# Reshaping a nanobody against an RGS domain-containing protein

Our target is an RGS domain-containing protein from Boreoeutheria: MFNRAVSRLSRKRPPSDTHDSDGSSGSSRQSVKNTAKWAASLENLLEDPEGVKRFREFLKKEFSEENVLFWLACEDFKKTQDKKQMQEKAKEIYATFLSSKASSQVNVEGQSQLNEKILEEPHPLMFQKLQDQIFNLMKYDSYTRFLKSDLFLKHKRTEEEEEDLPDTQTAAKRASRSGHGGSRL

Our starting nanobody, numbered sequentially along its chain: DVQLVESGGGLVNPGGSLRLSCAASGRTFSKSNMGWFRQAPGKEREFVVAISPRGDTNDAVSLEGRFTISRDNAKNTVYLQINSLRPEDTAVYYCASFTRLTQSGDSFEYRVDYWGQGTLVTVSS

Backbone model:
């Protein structure tokens, strides 16, 4: 009883070049859907300043913003070239996030291996193992909830609505007749 | 090891305001998330508002911002300011400390470490 074959379901458009792109160049239109990139990986989210801003807002509501602040401080630390600044940043990162008296302590293992000697002679990867722990903590916990949050989903809807903005391309296609109903104000 | 003692409850007229206090004993207050929960007669205990050690706050959306939490780490005390009181705010109010707060839609998941014994707020009708 099974059947048959008849499912003619949704028919896809033929693969012809359905115009896909007569103004193809005009777009160079790379996808500017930042939320799609953010949903693809936490790495992508953290590379985009707007993504970081939104993720920080979410983390504040869960009382865990220190995780991303620590991660960002470690990224900045690794890019620091001046040895005096590197020493100052290492001490600040330790005091802010890692010491037992830290105001924004993160939950990591192995911070006791950071002693006074390494804080006086830091190297760019001294926090790397701790930074990786926090990255994975976010990746498998708060990041997954962020992607389901109203904050994220509302931004995604806003991006989708901006693709329908009236613009000169729409006006140019009105050469025949326009369904764009704007009045001019 | 940690004790939480609420005070400031009582009878109040609708539209009034009330300030509750929660004194904590123990060494972990300055590193703890603190919050207020309430339980009206016949209902389950519900989340009202919380504050992190850094001072970030989160409150239940349905309470329309009428509930404000603050903390004084030097005094190991957390406060709840309740404004524009309504009869439906009548409840026992509990102070709590907890290690985790997560959001899922309209819900909050929390893991309470310690509860206070509660203080009764009655809003007359």
């Amino acid at each position: 009883m099974f059947n048959r074959a008849v499912s003619r379901l949704s028919r896809k458009r033929p693969p012809s070049d359905t115009h896909d792109s007569d103004g193809s160049s005009g777009s160079s239109r790379q996808s500017v859907k930042n939320t799609a990139k953010w949903a693809a990986s936490l790495e992508n989210l953290l590379e985009d300043p707007e993504g970081v801003k939104r993720f920080r807002e979410f983390l504040k509501k869960e009382f865990s913003e220190e995780n991303v602040l620590f991660w960002l401080a470690c990224e900045d630390f690794k890019k620091t070239q001046d040895k005096k600044q590197m020493q100052e940043k290492a001490k600040e990162i330790y005091a802010t996030f890692l010491s037992s008296k830290a105001s924004s302590q993160v939950n990591v293992e192995g911070q006791s291996q950071l002693n006074e000697k390494i804080l006086e002679e830091p190297h760019p990867l001294m926090f790397q193992k701790l930074q990786d722990q926090i990255f994975n903590l976010m990746k498998y916990d708060s990041y997954t909830r962020f992607l389901k949050s109203d904050l994220f989903l509302k931004h995604k809807r806003t991006e989708e609505e901006e693709e329908d903005l009236p613009d000169t391309q729409t006006a140019a296609k009105r050469a025949s007749r326009s369904g764009h109903g704007g009045s001019r104000l | 090891d940690v004790q939480l003692v609420e005070s400031g409850g009582g009878l109040v007229n609708p539209g009034g305001s009330l300030r509750l206090s929660c004194a904590a004993s123990g060494r972990t207050f300055s590193k703890s998330n603190m919050g207020w929960f309430r339980q009206a007669p016949g209902k389950e205990r519900e989340f009202v508002v919380a504050i992190s050690p850094r001072g970030d706050t989160n409150d239940a959306v349905s309470l329309e911002g009428r509930f404000t939490i603050s903390r004084d780490n030097a005094k190991n005390t957390v406060y709840l300011q309740i404004n524009s009181l309504r009869p439906e705010d009548t409840a026992v109010y509990y102070c709590a400390s907890f290690t985790r707060l997560t959001q899922s839609g309209d819900s909050f998941e929390y893991r309470v470490d310690y509860w206070g014994q509660g203080t009764l707020v009655t809003v007359s009708s």

Every structure here is a computed model, so every effect on binding is a prediction, not a measurement.

## Alanine 50 to methionine

We begin in the nanobody's CDR2, where Ala50 rests against the target's Phe63, and change alanine 50 to methionine. Given this replacement, we would expect greatly diminished binding. The variant finds no reliable pose, so we keep the starting design as the current lead. Methionine is hydrophobic but much longer, and probably crowds the ring.

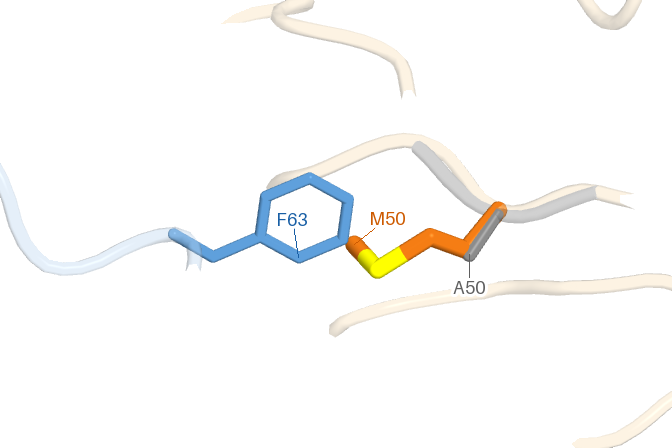
Alanine 50 to methionine near target Phe63, overlaid on the earlier pose, with the old side chain gray, the new one orange and target residues blue. Here and below, any dashes link polar atoms that lie close in one sampled model; the discussion ignores those that don't recur across predictions.

## Arginine 54 to tyrosine, threonine 102 to isoleucine

In CDR2, Arg54 forms a salt bridge with target Glu65 and a hydrogen bond with target Ser104. In CDR3, Thr102 lies against target Arg145. Relative to the current lead, the variant with tyrosine and isoleucine here is predicted to bind far worse. No convincing complex forms. Tyrosine cannot supply the charge for Glu65, a plausible cause, though isoleucine may share the blame.

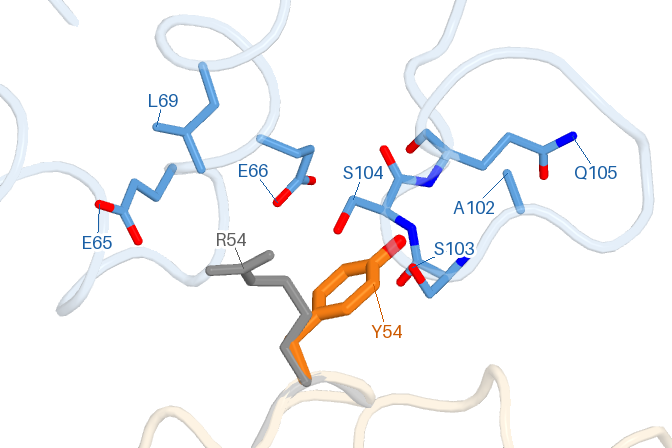
Arginine 54 to tyrosine, overlaid on the earlier pose near target Glu65, Glu66 and Ser104.

## Lysine 31 to methionine, arginine 54 to lysine, arginine 100 to tyrosine

Now take three positive residues together. Lys31, in CDR1, hydrogen-bonds to the backbone of target Ser100. Arg54 pairs with target Glu65, and Arg100, in CDR3, pairs with target Asp141 near the target's Arg145. The computed result is much weaker binding, with no trustworthy pose. Losing the Asp141 salt bridge is one suspect, but we cannot separate the three replacements.

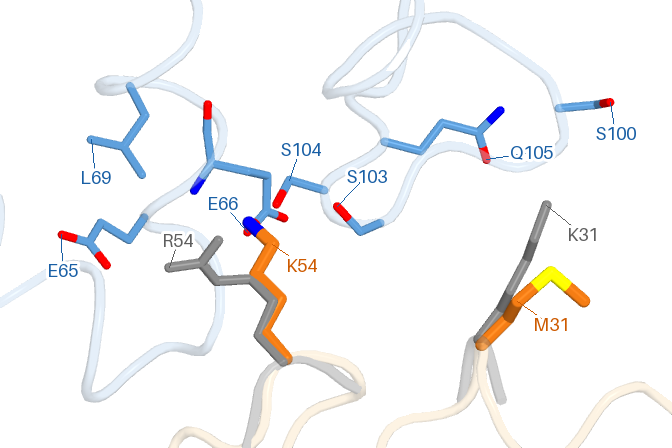
Lysine 31 to methionine and arginine 54 to lysine, overlaid on the earlier pose near target Glu65, Ser100 and Ser104.

## Phenylalanine 98 to isoleucine

Phe98, early in CDR3, is another residue touching the target's Phe63. If we change phenylalanine 98 to isoleucine, binding is expected to be better, and this becomes the current lead. Notice that Ile98 makes no lasting contact with the target, and the nanobody shifts. The contacts don't explain the gain; perhaps the smaller side chain lets its neighbors settle.

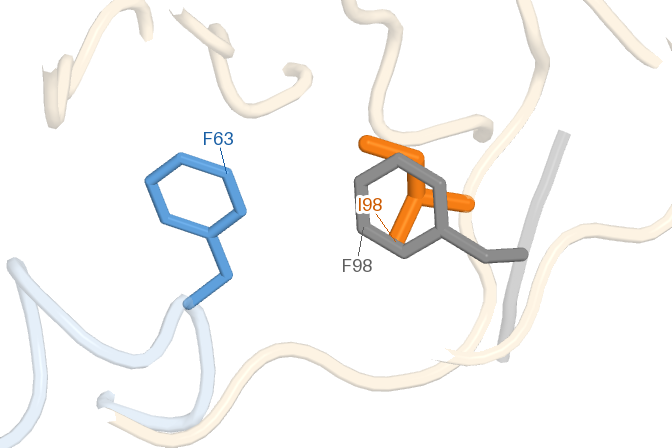
Phenylalanine 98 to isoleucine, beside target Phe63.

## Serine 52 to leucine, glutamine 103 to threonine

Ser52, in CDR2, also touches target Phe63, while the backbone of CDR3's Gln103 hydrogen-bonds to target Glu62. Given leucine and threonine at these positions, we would expect sharply diminished binding. The model cannot place the variant with confidence. Leucine may be too bulky beside the ring, or the branched threonine may disturb the loop.

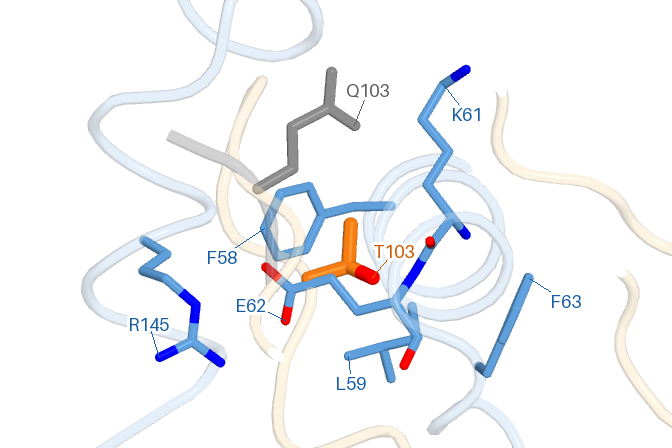
Glutamine 103 to threonine, overlaid on the earlier pose near target Phe58, Glu62 and Phe63.

## Serine 104 to threonine

The nanobody's own Ser104, in CDR3, has no stable contact with the target, and threonine adds just a methyl group. Relative to the current lead, this variant is predicted to bind far worse. It has no dependable pose, and the contacts offer no explanation.

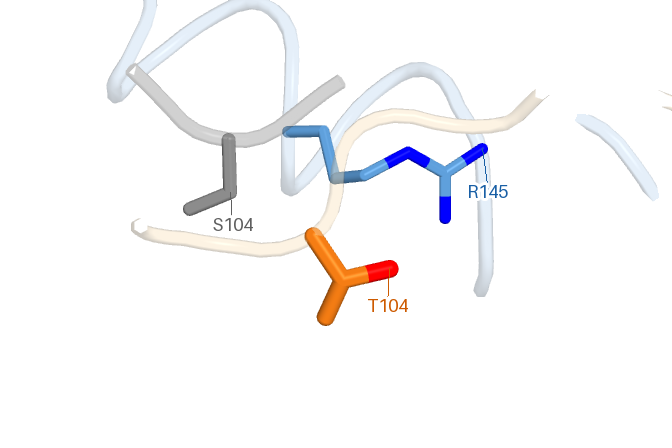
Serine 104 to threonine, overlaid on the earlier pose near target Arg145.

## Arginine 54 to lysine, serine 104 to threonine, tyrosine 110 to phenylalanine

Here we revisit two replacements and add one in CDR3. Arg54 holds target Glu65, while the nanobody's Ser104 and Tyr110 have no consistent partner. The computation gives tighter binding, and all three enter the current lead.

The pose moves. Lys54 keeps the salt bridge, Thr104 grazes target Arg145, and Phe110 has no regular contact. No single replacement can take the credit. But Thr104 alone was heavily disfavored, so its effect seems to depend on its company.

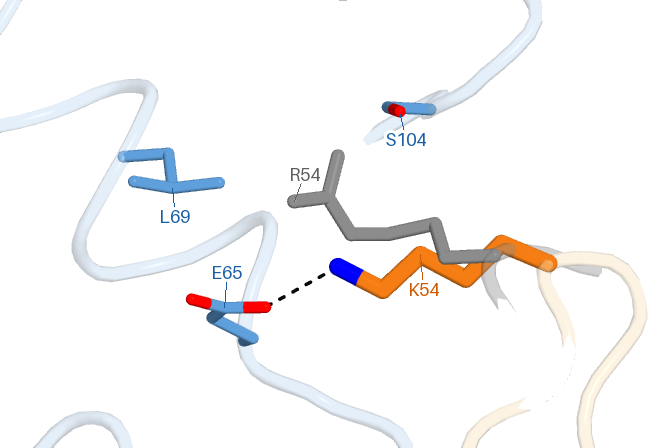
Arginine 54 to lysine, with target Glu65, Leu69 and Ser104.

## Arginine 100 to lysine

Let's try the same exchange at the nanobody's Arg100, which pairs with target Asp141 close to the positive target Arg145. If we change arginine 100 to lysine, binding is expected to be much poorer, so arginine stays. The pose shifts, yet both the salt bridge and the nearby like charge remain. Charge alone seems insufficient; arginine's reach and broad, flat tip may matter.

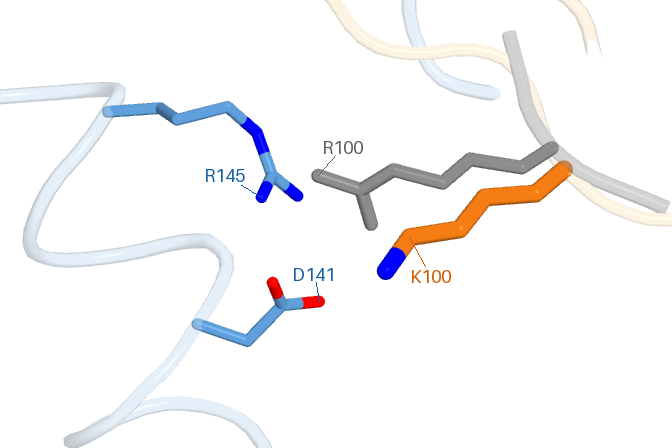
Arginine 100 to lysine near target Asp141 and Arg145, with the old binder overlaid on the new pose.

## Alanine 50 to glutamine, serine 52 to arginine, asparagine 58 to glutamate

All three CDR2 residues touch target Phe63, and Asn58 also lies against target Lys61 and hydrogen-bonds to its backbone. Given these replacements, we would expect severely diminished binding. No credible pose emerges. Three longer, polar side chains probably overfill the space around the ring, and glutamate lacks asparagine's hydrogen-bond donor.

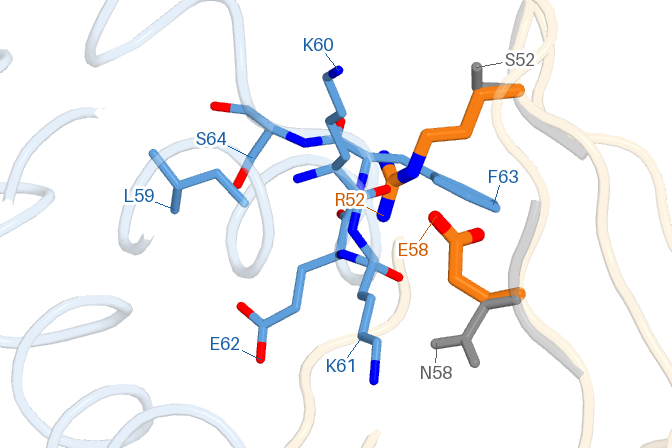
Asparagine 58 to glutamate and serine 52 to arginine, overlaid on the earlier pose near target Lys61 and Phe63.

## Isoleucine 51 to leucine, leucine 101 to valine

Ile51, in CDR2, only brushes target Phe63, whereas Leu101, in CDR3, sits against it. Relative to the current lead, the variant with Leu51 and Val101 is predicted to bind better, and we carry both forward.

Leu51 still just brushes the ring, but Val101 touches target Glu62 as well as Phe63. As the pose adjusts, the nanobody's Gln103 reaches target Phe58 and its Phe108 reaches target Lys61, while its Thr102 leaves target Glu62. The shorter valine may let CDR3 nestle closer, though we haven't isolated it.

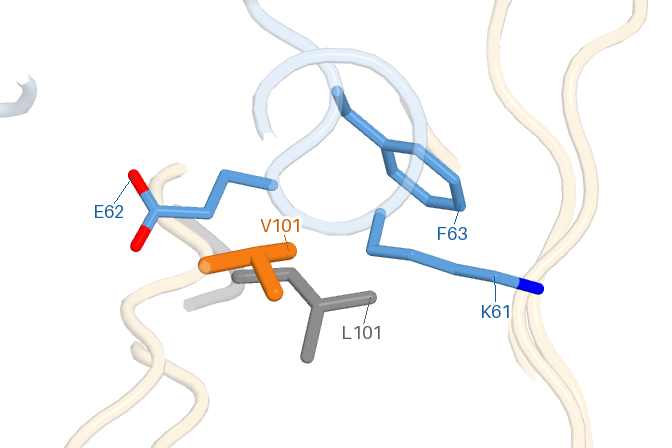
Leucine 101 to valine near target Lys61, Glu62 and Phe63, with the old binder overlaid on the new pose.

## Serine 52 to aspartate, arginine 100 to leucine, phenylalanine 110 to tryptophan

Ser52 touches target Phe63, Arg100 pairs with target Asp141, and Phe110 now shares a backbone hydrogen bond with Ala5, in a strand near the target's N-terminus. For this trio, computed binding is far weaker, and the pose is unresolved. A charge against the aromatic ring, a lost salt bridge or tryptophan's bulk could each be responsible.

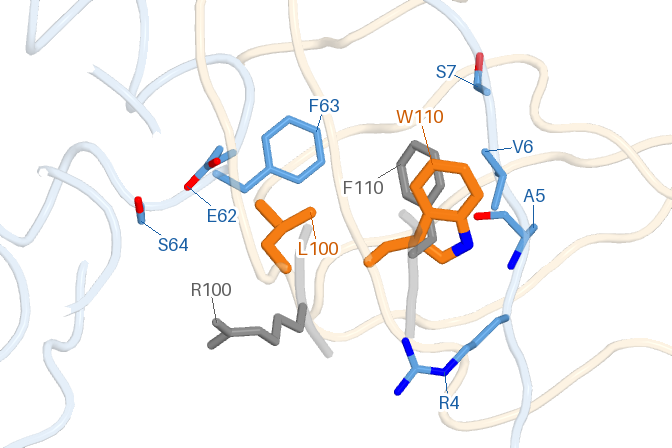
Phenylalanine 110 to tryptophan and arginine 100 to leucine, overlaid on the earlier pose near target Ala5, Glu62 and Phe63.

## Leucine 51 to isoleucine, glutamine 103 to serine, phenylalanine 110 to leucine

Leu51 skims target Phe63, Gln103 contacts target Phe58 and Glu62, and Phe110 bonds to the backbone of target Ala5. If we make these three replacements, binding is expected to be poorer, so the current lead stands.

Ile51 still skims the ring, but the pose rearranges. Ser103 makes backbone hydrogen bonds to target Asp141 and Arg145, and Leu110 leaves Ala5 for Phe63. The nanobody's Arg100 gains bonds to target Glu62 and Ser142, while its Asp56 and Val101 lose Phe63, and Val101 also loses Glu62. The new polar contacts apparently don't repay the lost packing and strand pairing.

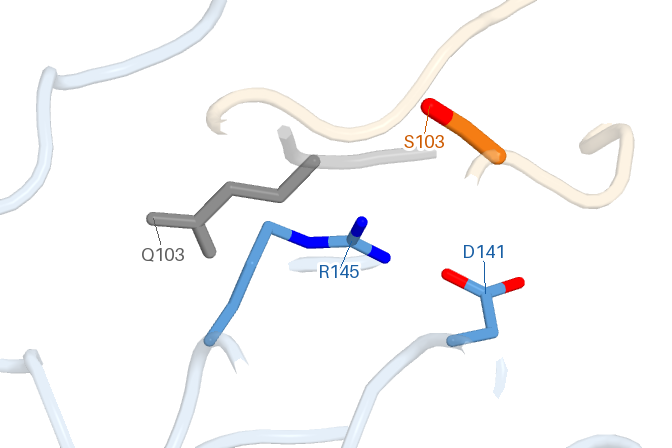
Glutamine 103 to serine near target Asp141 and Arg145, with the old binder overlaid on the new pose.

## Glycine 105 to aspartate, phenylalanine 108 to tryptophan, valine 112 to leucine

Further along CDR3, Gly105 lightly touches target Lys148 and Asp150. Phe108 lies against target Leu9 and Lys61 and pairs backbones with target Ser7, as Val112 does with target Asn3. Given these replacements, we would expect greatly diminished binding.

In the shifted pose, Asp105 only grazes Lys148, Trp108 keeps just Lys61, and Leu112 loses steady contact. The nanobody's Asp56 and Gln103 also let go of target Lys60 and Phe58, respectively. The likely problem is that CDR3 has peeled away from the target's strand.

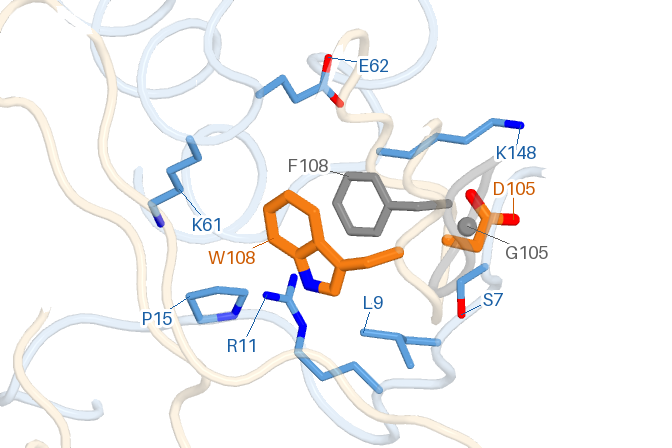
Phenylalanine 108 to tryptophan and glycine 105 to aspartate, with target Ser7, Leu9, Lys61 and Lys148.

## Aspartate 56 to threonine

Asp56, in CDR2, touches target Lys60 and Phe63 but sits near a like charge, target Glu65. Relative to the current lead, the threonine variant is predicted to bind much worse. Thr56 keeps both contacts and removes the repulsion, so the contacts don't explain this. Perhaps the negative charge is useful near Lys60, or aspartate shapes the loop.

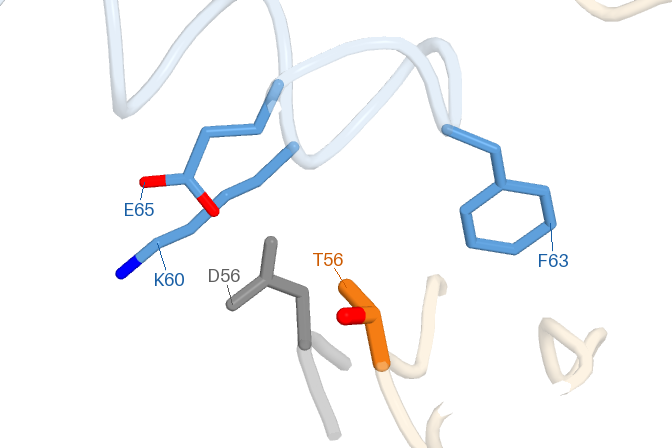
Aspartate 56 to threonine, with target Lys60, Phe63 and Glu65.

## Aspartate 56 to glutamate

Now we keep that charge between the target's Lys60, Phe63 and Glu65, and lengthen the side chain. Computed binding is weaker, though the drop is smaller than with threonine, and we retain Asp56. Glu56 still touches Phe63 and stays near Glu65, but loses Lys60. The nanobody's Lys54 switches its salt bridge to target Glu66. Both charge and length seem to count here.

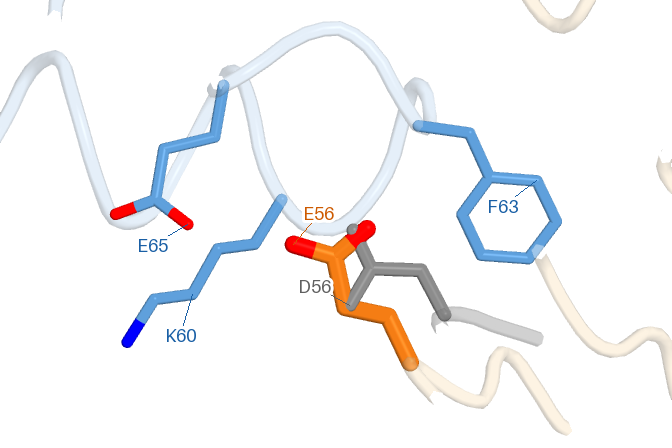
Aspartate 56 to glutamate, with target Lys60, Phe63 and Glu65.

## Lysine 31 to methionine

The nanobody's Lys31 hydrogen-bonds to the backbone of target Ser100 and rests on target Lys101. If we make this replacement alone, binding is expected to be comparable, and the current lead stays. Met31 merely brushes Ser100, which suggests the lysine's contacts add little.

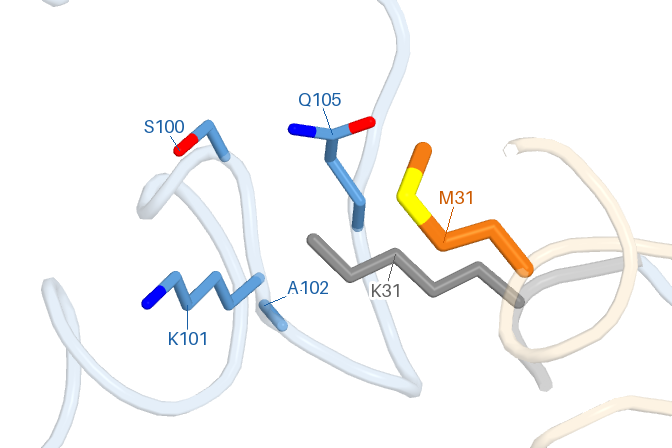
Lysine 31 to methionine, with target Ser100 and Lys101.

## Glutamine 103 to leucine

Gln103 lies against target Phe58 and Glu62, with its backbone bonded to Glu62. Given leucine here, we would expect essentially unaltered binding, so we keep glutamine. Leu103 preserves the backbone bond and touches target Phe58 and Lys61. A similarly sized side chain apparently serves without the amide.

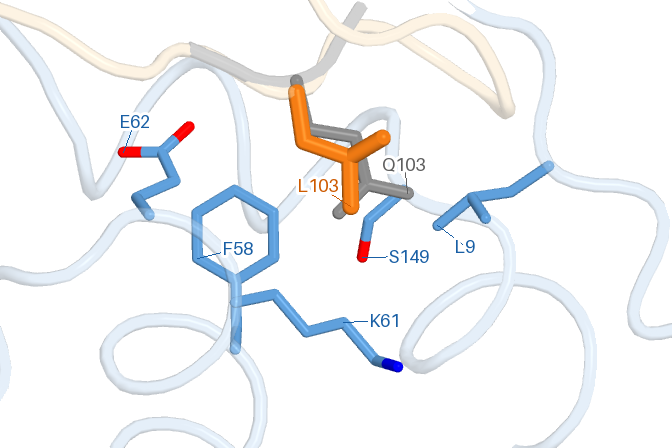
Glutamine 103 to leucine, with target Phe58, Lys61 and Glu62.

## Leucine 51 to glycine, phenylalanine 110 to tyrosine

Leu51 has only glancing contact with target Phe63, and Phe110 pairs backbones with target Ala5. Relative to the current lead, the variant with glycine and tyrosine is predicted to bind worse, and we set it aside. Both contacts survive, so they don't reveal the cause. Glycine may loosen CDR2, or tyrosine's hydroxyl may fit poorly.

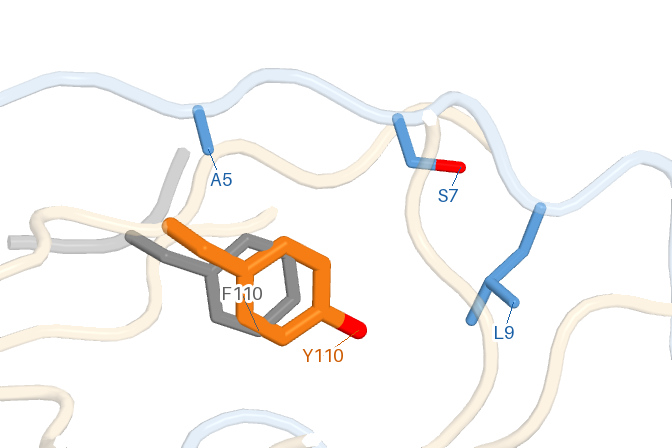
Phenylalanine 110 to tyrosine, with target Ala5, Ser7 and Leu9.

## What this target wants

Our best design carries Leu51, Lys54, Ile98, Val101, Thr104 and Phe110. It has a confidently modeled interface and is predicted to bind far better than the start: DVQLVESGGGLVNPGGSLRLSCAASGRTFSKSNMGWFRQAPGKEREFVVALSPKGDTNDAVSLEGRFTISRDNAKNTVYLQINSLRPEDTAVYYCASITRVTQTGDSFEFRVDYWGQGTLVTVSS

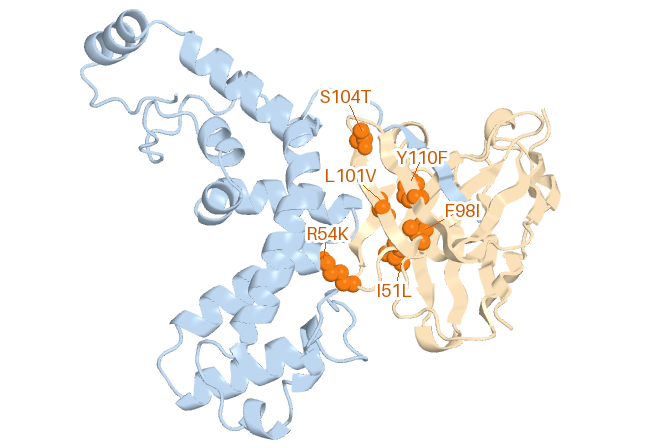
The final complex, with the target pale blue, the binder pale orange and side chains that differ from the start as orange spheres.

So what do the predictions favor? First, compact side chains around the target's Phe63, which the nanobody surrounds with Asn33, Ala50, Ser52, Asp56, Asn58 and Val101. Every variant enlarging position 50 or 52 loses its pose, while both variants that shrink 98 or 101 improve the prediction.

Second, they favor well-fitted charges: lysine or arginine at 54 for target Glu65, arginine specifically at 100 for target Asp141, and a short aspartate at 56 beside target Lys60.

Third, they favor CDR3 running along the target's N-terminal segment. The nanobody's Asp106, Phe108, Phe110 and Val112 pair backbones with target Leu9, Ser7, Ala5 and Asn3. Its Asp106 and Glu109 add salt bridges to target Arg8 and Arg4, and framework Phe37, Phe47 and Val61 cover the same segment.

There is some freedom, with methionine tolerated at 31 and leucine at 103. The predictions advise against crowding Phe63, replacing Arg100 or Asp56, or adding bulk that disrupts the strand pairing. And since a replacement can fare differently in different company, check each combination as a whole.